# Reworking a nanobody against a DUF5615 family PIN-like protein

The starting design is a 122-residue nanobody that rests its CDR2 and CDR3 loops against a largely helical face of its target, a DUF5615 family PIN-like protein from an unclassified Telluribacter. All structures and binding effects here, however plausible, are computed rather than measured.

Target: MLLKDYPFIADENIPPLVVSFLRSIGTDVFDIKEEGMASTSDASIIELAIDKARVILTQDSDFGTLFFKKNIRPIGIIYIRPGHVRSTDLIKLLTILLEKELDVKVPFIIVAELMPDKVKVRVREM

Starting nanobody: QVQLVETGGGLVQAGGSLRLSCAASGNLSSLKSVGWYRQAPGKQRELVAAIINRRFLLYADSVQGRFTISRDNAKNAVYLQMNSLTPEDTAVYFCNASEGLGFGSPAGYTYWGQGTQVTVSS

Numbering is sequential along each chain and follows no antibody scheme. CDR2 covers a mostly hydrophobic patch that includes the target's Leu17, Phe21, Ile25 and Ile91, while CDR3 lies along target Lys92, Thr95, Glu99 and Lys100. Every change is to the nanobody, and each variant is compared with the template, meaning the best design so far.

## 1. L58N/Y59R/F103H

In CDR2, Leu58 rests on target Thr88 and Ile91, and Tyr59 grazes Thr88. In CDR3, Phe103 lies against target Lys92 and Thr95. Relative to the template, this variant probably binds far worse.

It has no reliable modelled placement. Making these side chains more polar may weaken hydrophobic packing, but their effects cannot be separated.

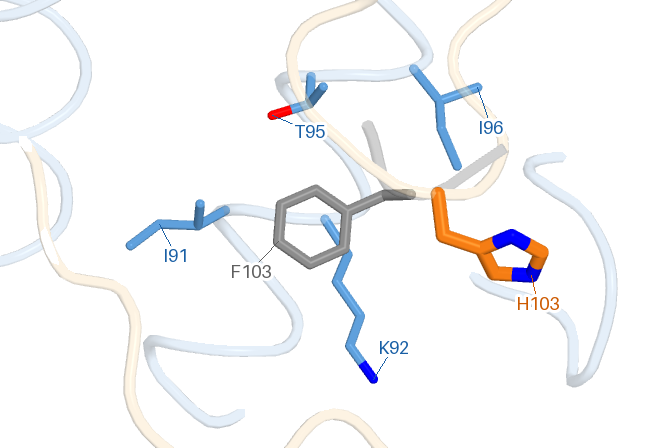
F103H laid onto the template's pose near target Ile91, Lys92, Thr95 and Ile96, with the old side chain gray, the new one orange and target residues blue. Only one of the repeated predictions is pictured each time, with dashes for its possible hydrogen bonds; the discussion ignores those that don't recur across predictions.

## 2. G102L

Gly102 in CDR3 only brushes target Thr95 and Glu99. If it became leucine, binding would probably be severely compromised.

The model cannot dock this variant convincingly. Perhaps the loop, with its present neighboring side chains, has trouble accommodating the extra bulk.

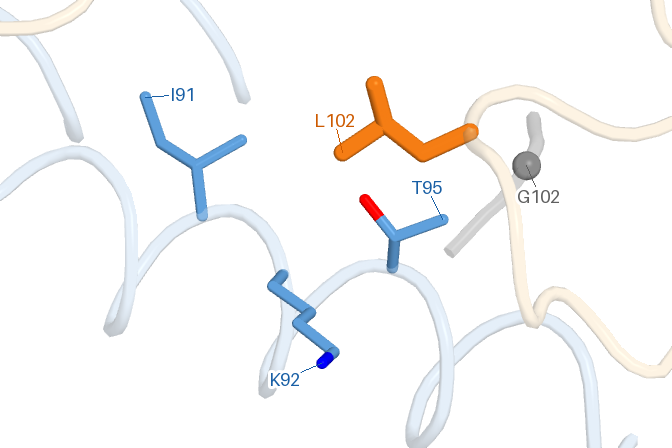
G102L beside target Ile91, Lys92 and Thr95.

## 3. R55T

Arg55 in CDR2 makes glancing contact with target Ser24. Against the template, R55T wins on predicted affinity.

Thr55 makes no lasting contact with the target, so contacts do not explain the gain. Shedding a long, charged side chain that contributes little may help. R55T joins the template.

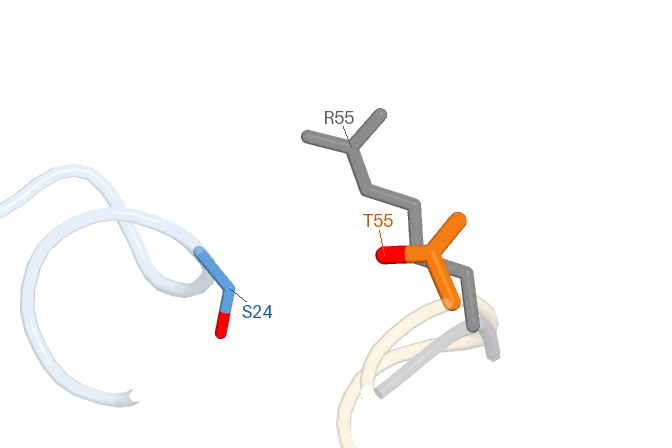
R55T near target Ser24.

## 4. G102L/F103A/T110D

All three positions are in CDR3. Gly102 skims target Thr95 and Glu99, Phe103 leans on Lys92 and Thr95, and Thr110 has no regular partner. If we introduce these changes, we can expect tighter binding.

Leu102 now meets target Lys92, while Ala103 and Asp110 stay clear of the interface. Elsewhere, the nanobody's Lys32 gains a salt bridge to target Glu99 and its Pro106 reaches Ile96. Asn53 stops packing against target Ile25, as does Ser105 against Glu99.

G102L fared badly alone, so shrinking its neighbor may make room for it, though T110D and the earlier R55T could also matter. All three changes are carried forward.

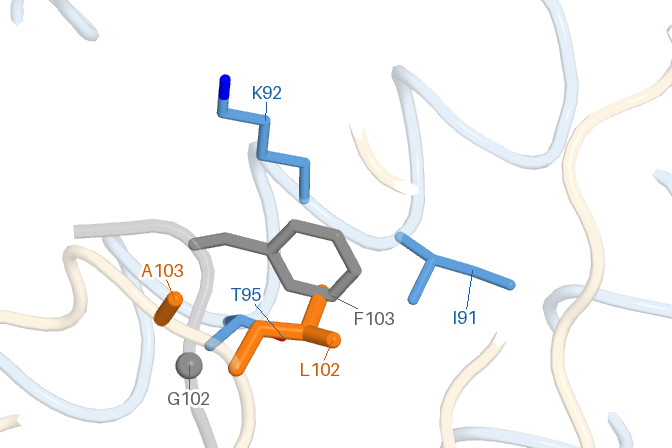
G102L and F103A beside target Ile91, Lys92 and Thr95.

## 5. K32V

Lys32 in CDR1 forms the salt bridge to target Glu99. With K32V, the predicted association deteriorates sharply.

Val32 makes no persistent contact, and the nanobody's Pro106 loses its hold on target Lys100. Short, uncharged valine cannot pair with a carboxylate, which likely accounts for the loss.

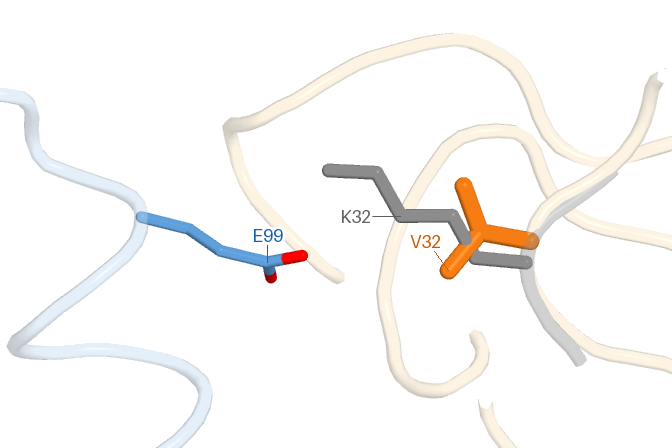
K32V near target Glu99.

## 6. F56I/G100R/A107T

Phe56 in CDR2 nestles among target Leu17, Ser20, Phe21, Ser24 and Ile91. In CDR3, Gly100 grazes target Glu99 and Ala107 presses against it. When introduced together, these changes are predicted to impair binding greatly.

No dependable pose emerges. Isoleucine may cover less of the patch than an aromatic ring, and the other changes may crowd Glu99, but none is isolated here.

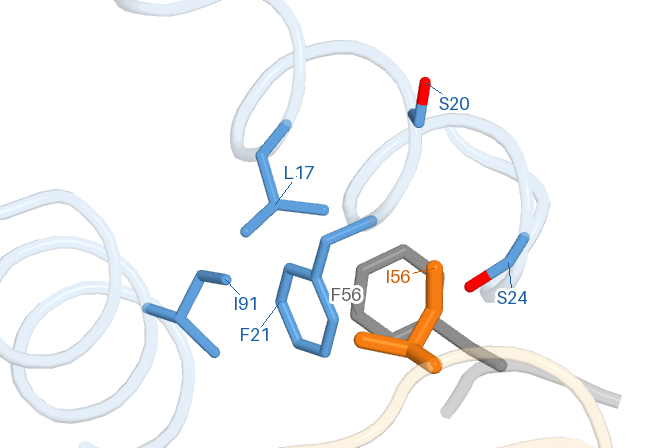
F56I among target Leu17, Ser20, Phe21, Ser24 and Ile91.

## 7. G100K/L101I/P106L

Within CDR3, Gly100 lightly touches target Glu99. Leu101 contacts target Ile25, Thr95 and Glu99, and its backbone hydrogen-bonds to Glu99. Pro106 sits against target Ile96, Glu99 and Lys100. Relative to the template, this variant probably binds much worse.

Ile101 keeps the hydrogen bond and reaches Phe21, but Leu106 retains only Glu99. Lys100 of the nanobody also lies against Glu99, while the Lys32 salt bridge and the Ala107 contact disappear. The new contacts seem a poor trade for the old arrangement.

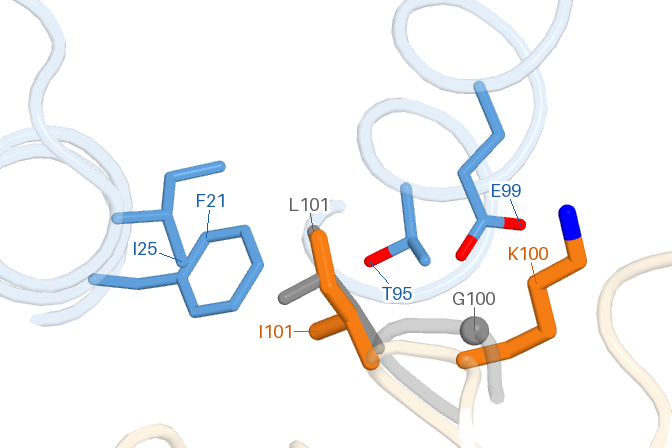
L101I and G100K with target Phe21, Ile25, Thr95 and Glu99.

## 8. L58K

In the current template, CDR2's Leu58 rests on target Ile91. If it became lysine, binding would probably be badly compromised.

The variant's position on the target is uncertain. A charge likely suits this hydrophobic contact poorly, consistent with the earlier variant carrying polar asparagine here.

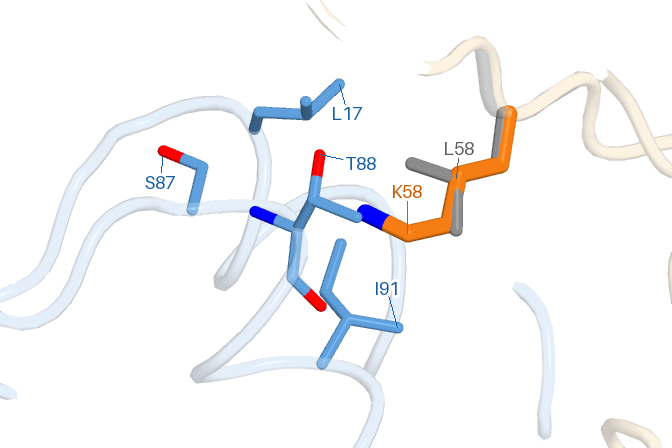
L58K laid onto the template's pose near target Leu17, Ser87, Thr88 and Ile91.

## 9. G100F

The nanobody's Gly100 lies at the fringe of target Glu99. Against the template, G100F loses heavily on predicted affinity.

The model finds no trustworthy placement. Glycine may be needed for its small size or its backbone freedom, which would also fit the arginine and lysine variants.

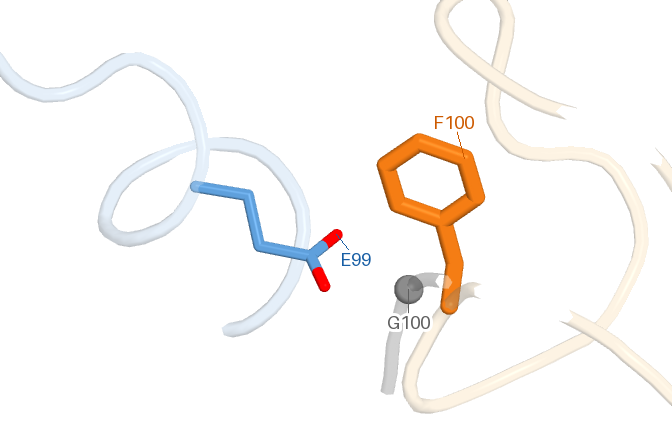
G100F beside target Glu99.

## 10. I52L/Y59I/S105K

In CDR2, Ile52 contacts target Phe21 and Tyr59 brushes Thr88. In CDR3, Ser105 hydrogen-bonds to target Glu99. If we introduce these changes, we can expect much looser binding.

There is no reliable pose to inspect. Lysine could in principle pair with Glu99, but may be too long for serine's place. Either CDR2 change could equally be responsible.

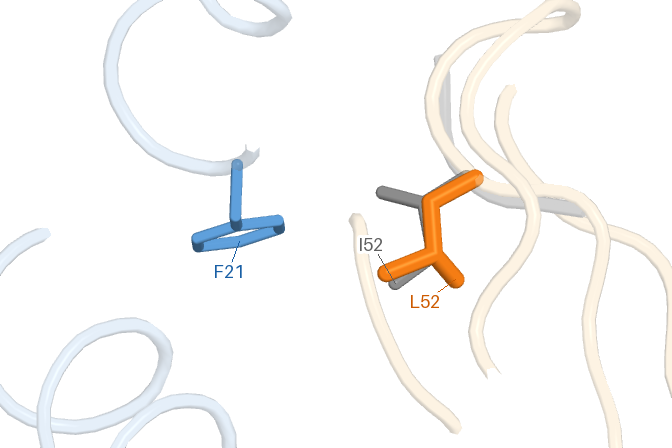
I52L beside target Phe21.

## 11. S105W

Here only Ser105 changes, the CDR3 residue whose hydrogen bond reaches target Glu99. With S105W, the predicted association deteriorates markedly.

The variant does not settle into a clear pose. Tryptophan removes the hydroxyl and adds a large ring, so this result and the lysine variant both suggest a need for a small polar residue.

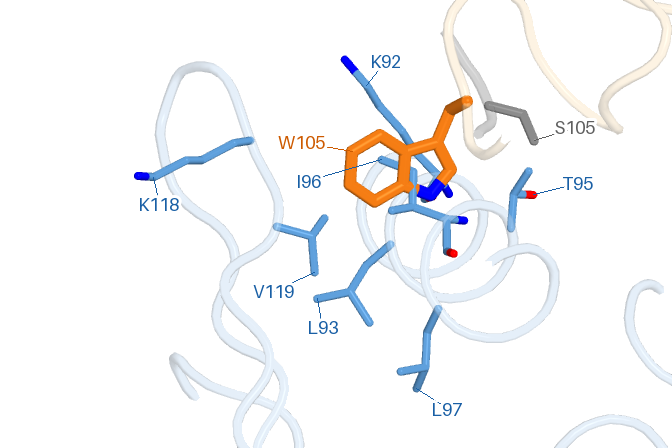
S105W laid onto the template's pose near target Lys92, Thr95, Ile96 and Val119, among others.

## 12. N53Q/Y59F/G100N

Asn53 in CDR2 now hydrogen-bonds to the backbone of target Ser24. The nanobody's Tyr59 and Gly100 just reach target Thr88 and Glu99, respectively. When introduced together, these changes are predicted to impair binding severely.

Gln53 loses the hydrogen bond and merely grazes Ser24 and Ile25, while Phe59 behaves much like tyrosine. Asn100 presses on Glu99, the Lys32 salt bridge vanishes, and Pro106 loses Ile96 and Glu99. Overshooting at position 53 and crowding at position 100 are both plausible causes.

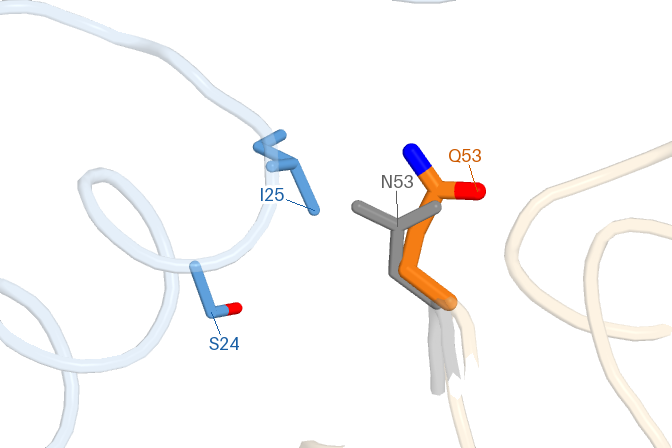
N53Q near target Ser24 and Ile25.

## 13. P106L

Pro106 in CDR3 fits against target Ile96, Glu99 and Lys100. Relative to the template, P106L alone probably binds far worse.

Leu106 only skims target Glu99 and Lys100. The Lys32 salt bridge is lost too, along with Leu101's packing against Glu99. Proline's rigid ring likely holds the loop in a shape that supports these neighboring contacts.

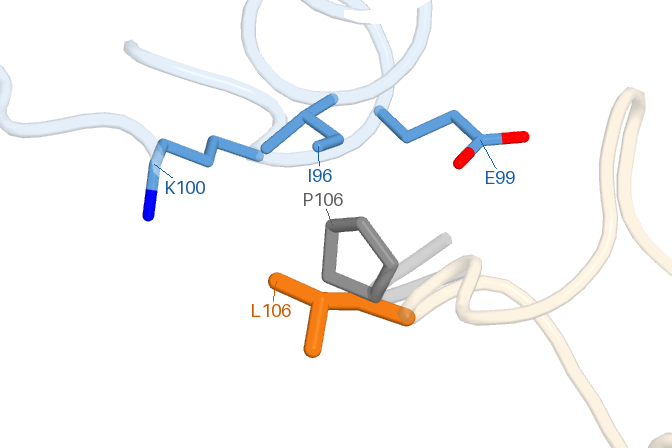
P106L with target Ile96, Glu99 and Lys100.

## 14. T55S

Thr55 in CDR2 is at most in fleeting contact with target Ser24. If it became serine, binding would probably be about the same.

Ser55 has no consistent partner, suggesting that threonine's methyl group matters little at this edge. The template keeps threonine.

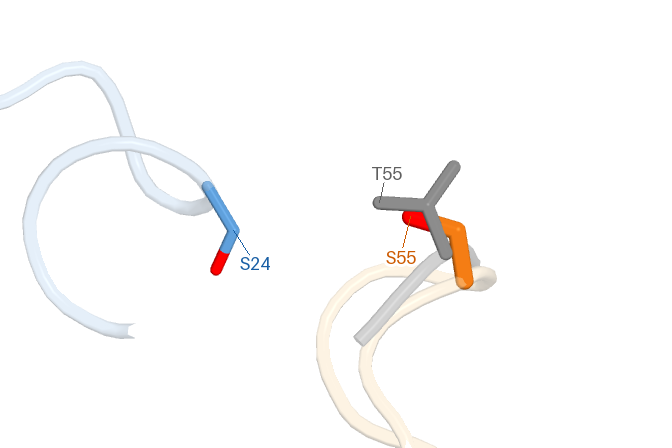
T55S near target Ser24.

## 15. K32I/N53Y/G100S

The nanobody's Lys32 pairs with target Glu99, its Asn53 bonds to the backbone of Ser24, and its Gly100 brushes Glu99. Against the template, this variant loses by a wide margin on predicted affinity.

The model cannot place it with confidence. Isoleucine, like valine, cannot form the salt bridge, which may be enough to explain the drop, though the other changes may contribute.

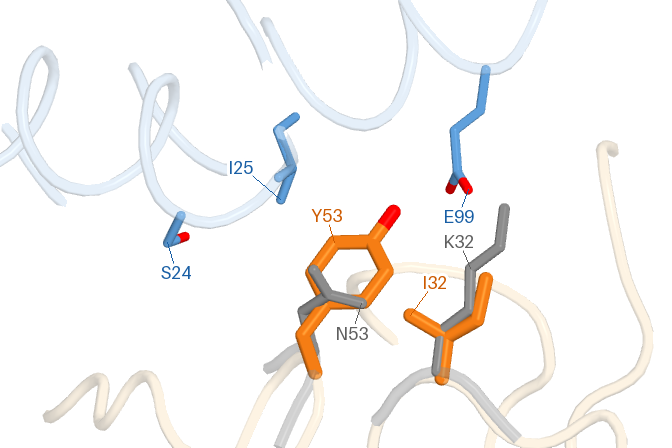
N53Y and K32I laid onto the template's pose near target Ser24, Ile25 and Glu99.

## The final design and what the target wants

The best design is variant 4, which carries R55T/G102L/F103A/T110D and is predicted to bind far better than the start. Its modelled interface is moderately confident and also includes a salt bridge from framework Asp61 to target Arg86.

Final nanobody: QVQLVETGGGLVQAGGSLRLSCAASGNLSSLKSVGWYRQAPGKQRELVAAIINRTFLLYADSVQGRFTISRDNAKNAVYLQMNSLTPEDTAVYFCNASEGLLAGSPAGYDYWGQGTQVTVSS

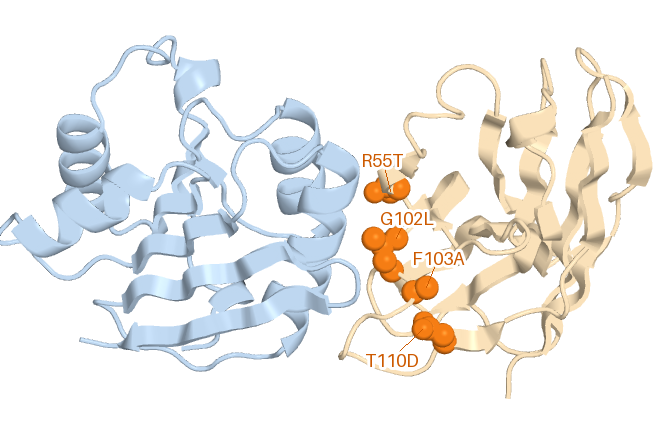
The final complex, with the target pale blue, the nanobody pale orange and the side chains that differ from the start as orange spheres.

The predictions favor a binder that closely surrounds target Glu99. That takes a positive lysine at nanobody position 32, a small hydrogen-bonding serine at 105 and a rigid proline at 106, supported by Leu101's backbone and Ala107. Glycine looks best at 100, where every variant with a replacement did much worse, although only phenylalanine was tested alone. Leucine at 102 reaches target Lys92, but is favored only in the design that also has Ala103, Asp110 and Thr55.

Over the target's Phe21 and Ile91, the models favor hydrophobic cover from Ile52, Phe56 and Leu58, with Asn53 bonding to the backbone of target Ser24. Of these, only Leu58 was probed alone. Position 55 does better with a small polar residue than with arginine.

The predictions argue against a charge at 58, bulk at 100 or 105, and replacing Lys32 or Pro106 with an aliphatic residue that leaves Glu99 without its salt bridge.